The target is the PH domain of UDP-sugar-dependent glycosyltransferase 52 from Dictyostelium discoideum.

Here is its sequence: DYVLENYLYKKGDFFWKKYWFVLTPDSISWYKSSILKETHYPNGTILLSKIVTVDKLDPEETGKPFCLQIMTNTSIHLIQLDTEPQLEHWYHEINRMQK

And here is our starting nanobody, numbered sequentially along the chain: QGQLVESGGGLVQPGGSLRLSCADAGDNIGLFNLAWYRQAPGKERELVARITLYGTIKYADFVKGRFTISRDNAKSTLYLQMNSLKPEDTAMYYCARAPRGSINLDAYDYWGQGTRVTVSA

Computed backbone of the complex, before any changes:
């Protein structure tokens, strides 16, 4: 059912935290670990239908490379990928499926 | 009803200091990219300093370490600490706020009324 999954960093109020992210055709969800994905509710979920924008951010904005901003009407989420190809892949797949 | 209100301007001698404040009682400024701009009579408005919602800061070249931008999210207030002021710093100073979620670091759509800074002997 998933399209992509991996450990990614997500910016919290003060710190970046590592989560297991799962992209499906309907949602992006994150869990404390890949093991917990199968037995627990996710720590958070973004419905693809609620996404207003997905933007790759210049490092000048965040101080870090490979960042992706995901905005809904009620929230803004910042995540960091490990590499530019990974960033491009997640960016492309999210945009492809939110339609 | 968000409204940006600048304060802290005034008359000061060369070498002096001022601290400008910009408050938004209606919105949490920590959710936006923010900036200080200035405009001297007969000149174009120019960037002084900006801070992103993620905390990344840029200063204009003319600042040269003399000014410090900061914000206090709990008080919803943006600051500009101005030290070693020079006559050429005389200008109207404005705070500005970008649209929510904007990735254009040079685009601001909401401005305060400004506070005047005069540096003269």
């Amino acid at each position: 059912d998933y399209v992509l999954e991996n450990y990614l960093y997500k910016k919290g109020d003060f710190f970046w935290k590592k989560y297991w992210f799962v992209l499906t055709p309907d949602s992006i969800s994150w869990y404390k670990s890949s093991i917990l994905k199968e037995t627990h509710y996710p720590n958070g979920t973004i419905l693809l239908s609620k996404i207003v924008t997905v933007d790759k951010l210049d490092p000048e904005e965040t101080g870090k490379p490979f960042c992706l901003q995901i905005m809904t009407n009620t929230s803004i989420h910042l995540i960091q990928l490990d590499t530019e190809p990974q960033l491009e892949h997640w960016y492309h797949e999210i945009n492809r499926m939110q339609k | 009803q968000g409204q940006l209100v600048e304060s802290g301007g005034g008359l000061v001698q060369p070498g002096g200091s001022l601290r400008l404040s910009c408050a938004d009682a209606g919105d949490n400024i920590g959710l936006f990219n923010l900036a200080w701009y200035r405009q001297a009579p007969g000149k174009e408005r120019e960037l002084v300093a900006r801070i992103t919602l993620y905390g990344t800061i840029k200063y204009a070249d003319f600042v040269k370490g003399r000014f410090t931008i900061s914000r206090d999210n709990a008080k919803s207030t943006l600051y500009l600490q101005m030290n070693s002021l020079k006559p050429e710093d005389t200008a109207m100073y404005y705070c500005a706020r970008a649209p929510r979620g904007s990735i254009n670091l040079d685009a601001y759509d909401y401005w305060g009324q400004g506070t005047r800074v005069t540096v003269s002997a």

All the structures and binding outcomes we'll discuss are computed, not measured.

If we make our first change, p.Arg50His, the nanobody is predicted to bind far less strongly. Its Arg50, in CDR2, forms a salt bridge with the target's Glu60, and with histidine there is no reliable model of the complex. Histidine is shorter and mostly uncharged, so it probably can't stand in for arginine. The starting sequence remains our working design, the best we have so far.

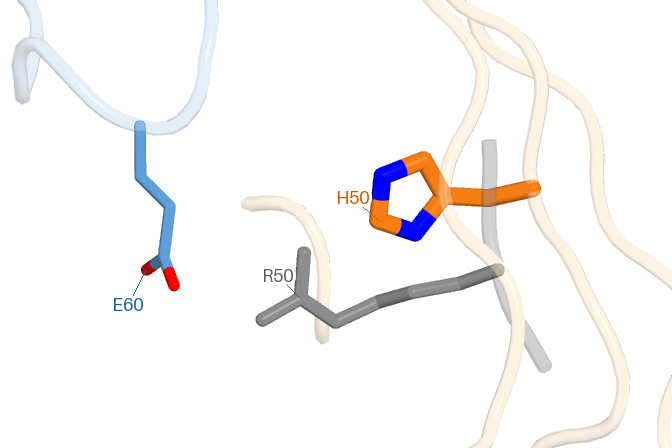
Here is p.Arg50His near target Glu60, with the old side chain in gray, the new one in orange and the target in blue. Throughout, dashed lines are the polar contacts of just the one model drawn; the description keeps to bonds found in a majority of the models.

Predicted affinity after p.Thr52Asn stands far below that of the working design. Thr52, also in CDR2, rests against target Glu61 and hydrogen-bonds to its backbone. Asparagine can form hydrogen bonds too, but this variant can't be placed with confidence, so the contacts leave the drop unexplained. We keep threonine.

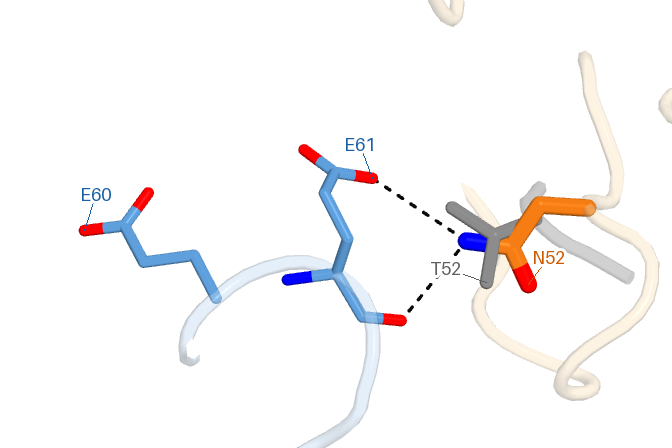
This is p.Thr52Asn beside target Glu60 and Glu61.

For the p.Arg100Tyr variant, we'd expect binding about on par with the working design's. In CDR3, Arg100 lies against target Met71 and Ile76 and hydrogen-bonds to the backbone of Thr72 and Ser75. Tyrosine keeps the packing and the Ser75 bond but loses the Thr72 bond, while binder Thr56 picks up contact with target Glu61. It looks like an even trade, and we don't carry it forward.

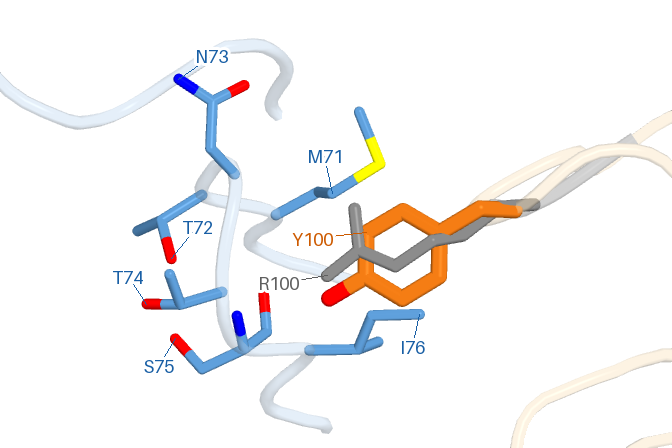
We see p.Arg100Tyr along the target stretch from Met71 to Ile76.

In the next trial, p.Arg100Trp/p.Leu105Phe raises predicted binding. Tryptophan's broad ring keeps target Met71 and Ile76 covered and extends the packing to Asn73, Thr74 and Ser75. The backbone bond to Thr72 survives, though the one to Ser75 goes. Further along CDR3, Leu105 touches target Glu60 and Glu61, whereas phenylalanine touches only Glu61. Binder Arg50 also moves its salt bridge from Glu60 to Glu61, and binder Thr52 loses its backbone bond to Glu61. The wider packing may explain the gain, but this trial can't divide the credit. Both changes enter the working design.

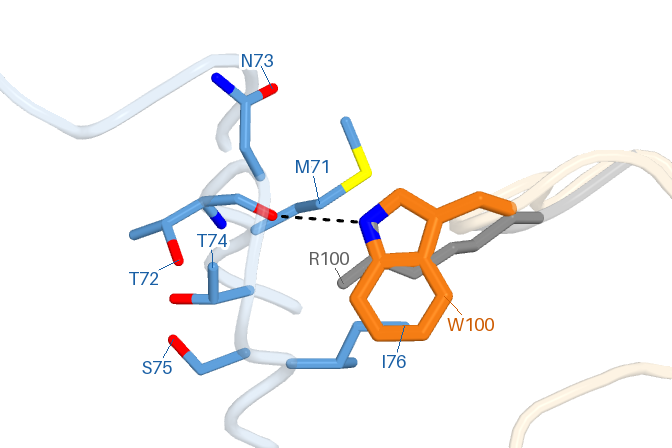
The p.Arg100Trp change is shown with target residues Met71 through Ile76.

Swap in p.Pro99Ser and the nanobody ends up a stronger predicted binder. Neither residue makes a lasting contact with the target, so the contacts don't tell us why. Proline restricts the backbone, and replacing it may let CDR3 settle more comfortably around neighboring Trp100. We carry Ser99 forward.

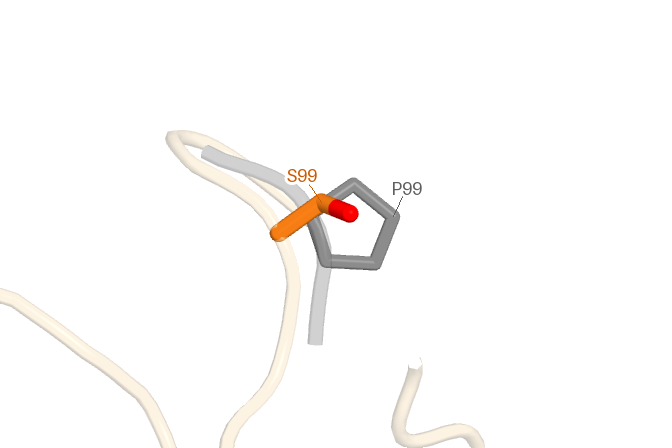
This is p.Pro99Ser, with no target residue close enough to draw.

If we change CDR2 by p.Tyr54Asp/p.Thr56Tyr, we expect much weaker binding. Binder Tyr54 sits against target Leu57 and Leu78 and hydrogen-bonds to Gln69, while binder Thr56 touches target Glu61 and bonds to its backbone. The variant has no trustworthy bound structure. Aspartate would put a charge among leucines, and tyrosine might crowd the space threonine fills. Either could be responsible, and we take neither.

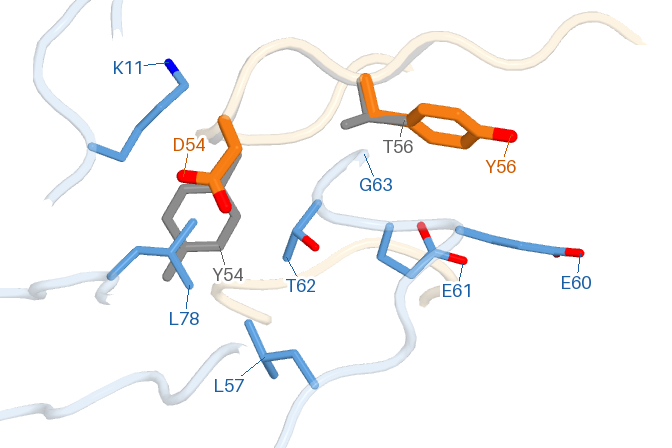
The p.Tyr54Asp/p.Thr56Tyr variant is laid onto the earlier design's pose, near target Leu57, Glu61 and Leu78.

Computed affinity after p.Leu53Arg falls below the working design's. Leucine and arginine at this CDR2 position both contact target Ile76, but in the variant, binder Trp100 loses touch with target Asn73. A long, charged side chain is plausibly a poorer partner for isoleucine, and it may disturb the tryptophan that shares this patch. Leucine stays.

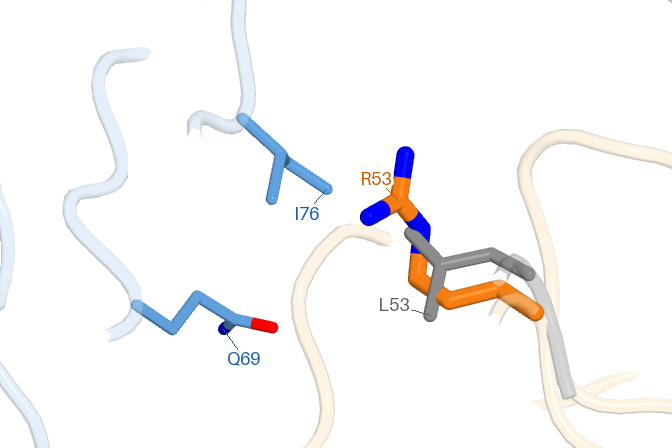
Here p.Leu53Arg appears with target Gln69 and Ile76.

For p.Trp100Leu, we'd expect binding far weaker than the working design's. Binder Trp100 spreads along the target from Met71 to Ile76, and with leucine no convincing arrangement emerges. Leucine is hydrophobic too, but it has neither the broad ring nor a side-chain hydrogen-bond donor, which suggests that being greasy isn't enough here. We keep tryptophan.

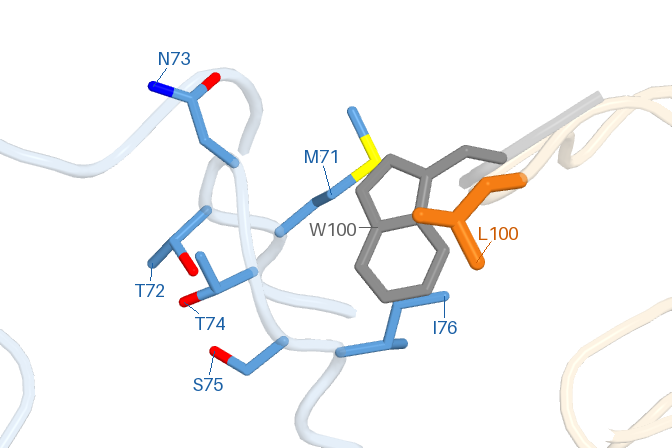
This view shows p.Trp100Leu beside target Met71 through Ile76.

Here p.Phe105Glu sharply lowers predicted binding. Binder Phe105 leans on target Glu61, and the glutamate variant can't be positioned reliably. We'd be removing a ring and setting one negative charge beside another, so lost packing and repulsion are both plausible causes. The working design is unchanged.

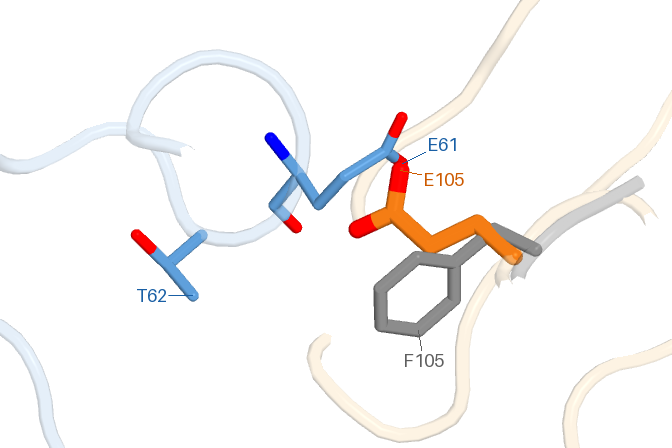
The p.Phe105Glu variant is overlaid on the earlier design's pose, next to target Glu61 and Thr62.

Swap in p.Thr56Asn/p.Trp100Phe and the prediction is a far weaker binder. Asn56 still touches target Glu61, but its backbone hydrogen bond goes to Glu60 instead. Phe100 keeps much of tryptophan's packing, yet loses target Asn73 and, having no donor on its ring, the bond to Thr72. Elsewhere, binder Lys58 loses a salt bridge with target Glu60, and binder Tyr54 gains contact with target Thr62. We can't pin the result on either change alone, and both are dropped.

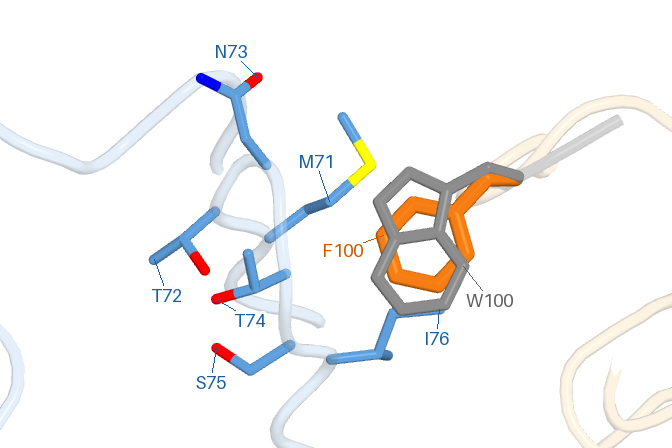
The p.Trp100Phe change is drawn against target Met71 through Ile76.

Now we return to p.Thr52Asn, and predicted affinity stands above that of the working design. By this point, binder Thr52 only grazes target Glu61. Asparagine's amide reaches further and hydrogen-bonds to both the backbone and the side chain of Glu61, which probably accounts for the gain. Remember that this same change fares very badly in the starting sequence, where threonine has a backbone bond of its own. The intervening CDR3 changes appear to alter what suits this CDR2 position. Asn52 joins the working design.

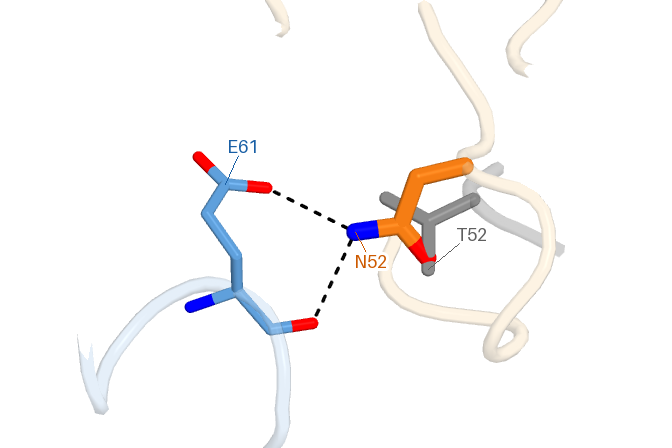
Here we see p.Thr52Asn with target Glu61.

If we introduce p.Tyr54Asn, the nanobody is expected to bind far less strongly. Its Tyr54 now nestles against target Leu57, Thr62 and Leu78 and hydrogen-bonds to Gln69. With asparagine, the binding geometry is uncertain. A small polar side chain probably can't cover those leucines and still reach Gln69, a reading that also fits the earlier variant with aspartate here. Tyrosine stays.

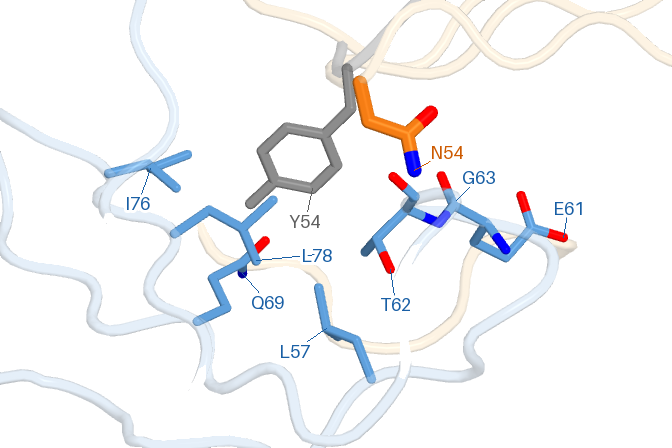
The p.Tyr54Asn variant is placed on the earlier design's pose, among target residues including Leu57, Thr62, Gln69 and Leu78.

For the p.Asn52Thr/p.Phe105Ala variant, we'd expect much weaker binding than the working design's. Both binder positions engage target Glu61, Asn52 through hydrogen bonds and Phe105 through packing, and the variant yields no dependable complex. Notice that the previous working design does form a modelled interface with Thr52, and differs from this variant only at 105. That points to the missing ring as a substantial part of the loss. We keep neither change.

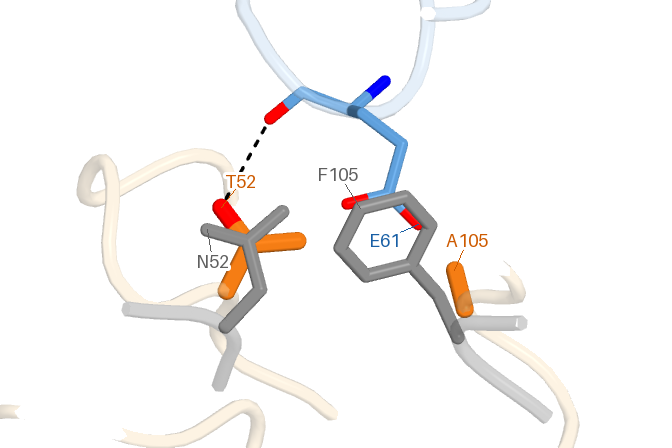
This is p.Asn52Thr/p.Phe105Ala around target Glu61.

Next, p.Gly101Leu greatly lowers computed binding. Gly101, in CDR3, uses its backbone to hydrogen-bond to target Gln69, and the leucine variant finds no clear seat on the target. Glycine likely permits a close approach, or a backbone bend, that a bulky side chain prevents. We leave it in place.

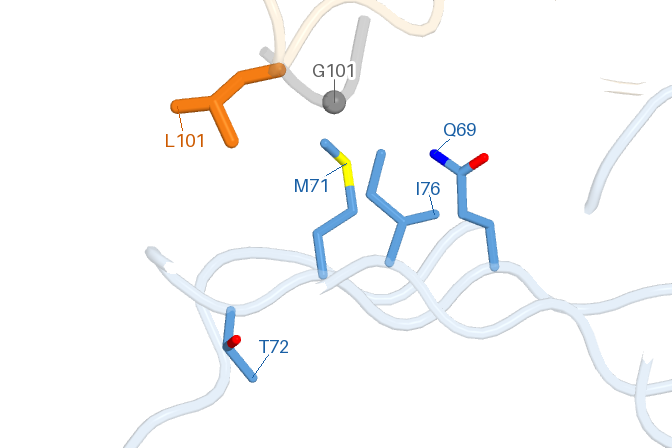
We see p.Gly101Leu with target Gln69, Met71, Thr72 and Ile76.

Swap in p.Trp100Leu again, now alongside Asn52, and we end up with a far weaker predicted binder. This time we can inspect the contacts. Leucine reaches only target Ile76, giving up the rest of tryptophan's footprint and the bond to Thr72. Binder Leu53 also comes away from Ile76. That supports the idea that leucine is too small for this surface, and tryptophan stays.

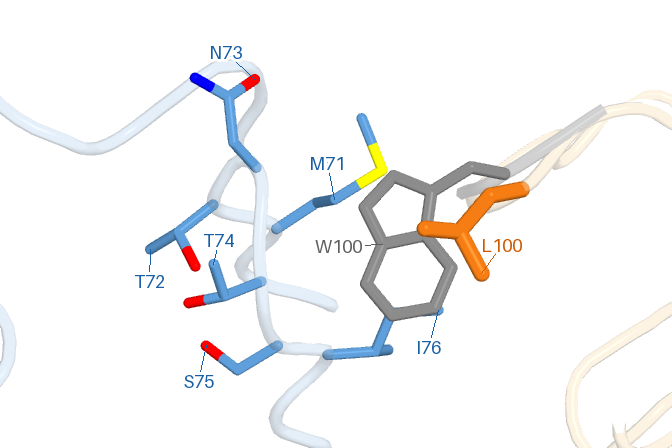
Here is p.Trp100Leu again, with target Met71 through Ile76.

If we revert that position with p.Trp100Arg, the nanobody is predicted to bind less strongly. Arginine hydrogen-bonds to the target backbone at Thr72, Asn73 and Ser75, but its packing shrinks to Thr74 and Ile76, leaving Met71 uncovered. The extra hydrogen bonds apparently don't repay the lost surface. This trial isolates position 100, so we can credit tryptophan with a benefit of its own in this setting, and we keep it.

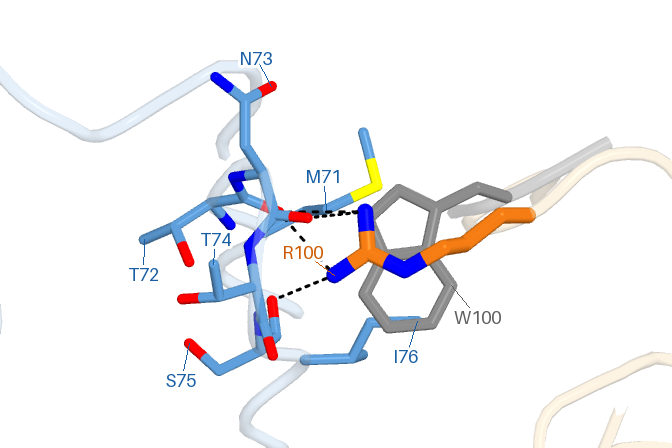
This shows p.Trp100Arg along target Met71 through Ile76.

Modelled affinity after p.Phe105Trp stands roughly level with that of the working design. Either ring rests on target Glu61, and the larger one finds no new partner. There seems to be room for more bulk but little reward for it, so we stay with phenylalanine.

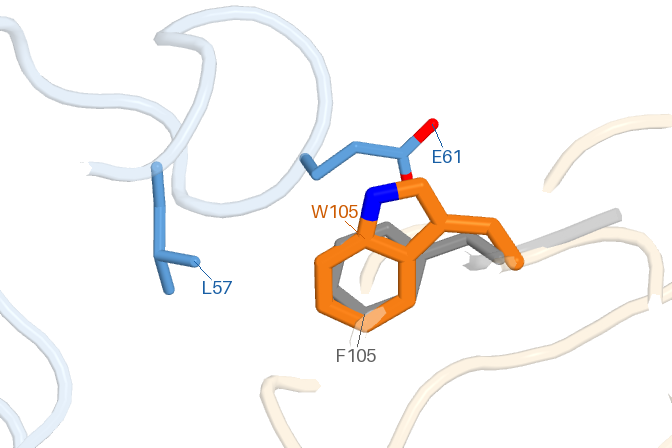
Here p.Phe105Trp is drawn with target Leu57 and Glu61.

For p.Phe105Arg, we'd expect binding far weaker than the working design's. Arginine keeps phenylalanine's contact with target Glu61 and adds salt bridges to target Asp58 and Glu61, so the contacts alone don't explain the drop. Perhaps those bridges fail to cover the cost of stripping water from a flexible, charged side chain and holding it still. Phenylalanine remains.

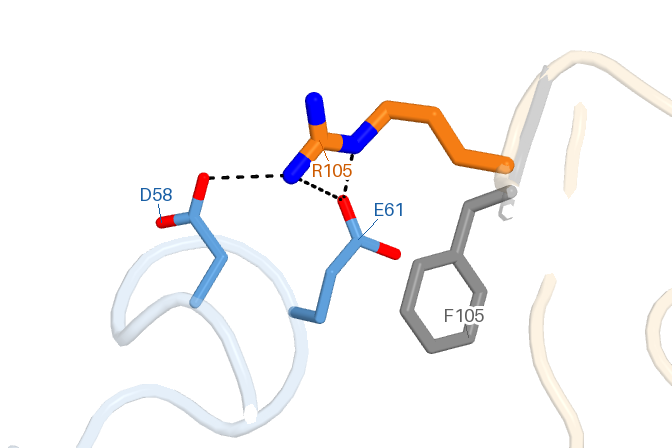
This is p.Phe105Arg beside target Asp58 and Glu61.

Our best design overall, then, carries p.Thr52Asn/p.Pro99Ser/p.Arg100Trp/p.Leu105Phe. It is predicted to bind far more strongly than the starting nanobody, and its interface is modelled with confidence.

Here is its sequence: QGQLVESGGGLVQPGGSLRLSCADAGDNIGLFNLAWYRQAPGKERELVARINLYGTIKYADFVKGRFTISRDNAKSTLYLQMNSLKPEDTAMYYCARASWGSINFDAYDYWGQGTRVTVSA

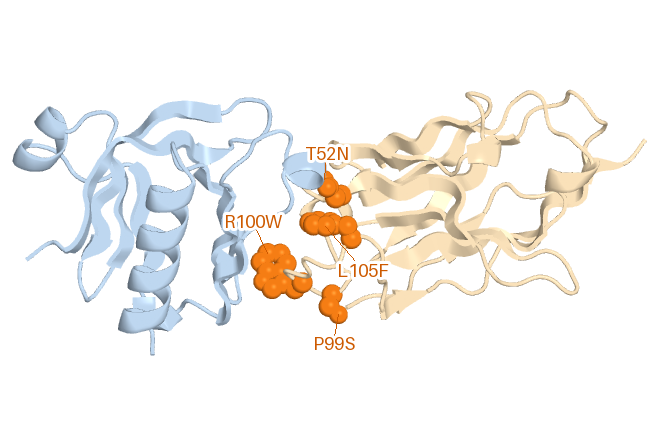
In the whole final complex, the target is pale blue and the binder pale orange, with side chains that differ from the start as orange spheres.

So what does this target want from a binder? Along its Met71 to Ile76 stretch, the predictions favor a broad aromatic side chain that can also donate a hydrogen bond, namely tryptophan at binder position 100, with Leu53 helping to cover target Ile76. They favor tyrosine at 54, lying over target Leu57 and Leu78 and bonding to Gln69, and glycine at 101, whose backbone meets that same glutamine. Binder Ile103 sits against target Asp55 and Leu57, though no trial tests it.

Around target Glu61, the favored binder offers arginine at 50 for a salt bridge, asparagine at 52 and threonine at 56 for hydrogen bonds, and a large uncharged residue at 105, where phenylalanine and tryptophan do about equally well. Serine is preferred to proline at 99, even without a steady contact.

The predictions argue against histidine at 50, arginine at 53, small polar residues at 54, leucine at 100, bulk at 101 and either charge at 105, however attractive a new salt bridge looks. And they favor Asn52 only with the reworked CDR3, so a change that fails in one design can deserve another trial once the interface around it has shifted.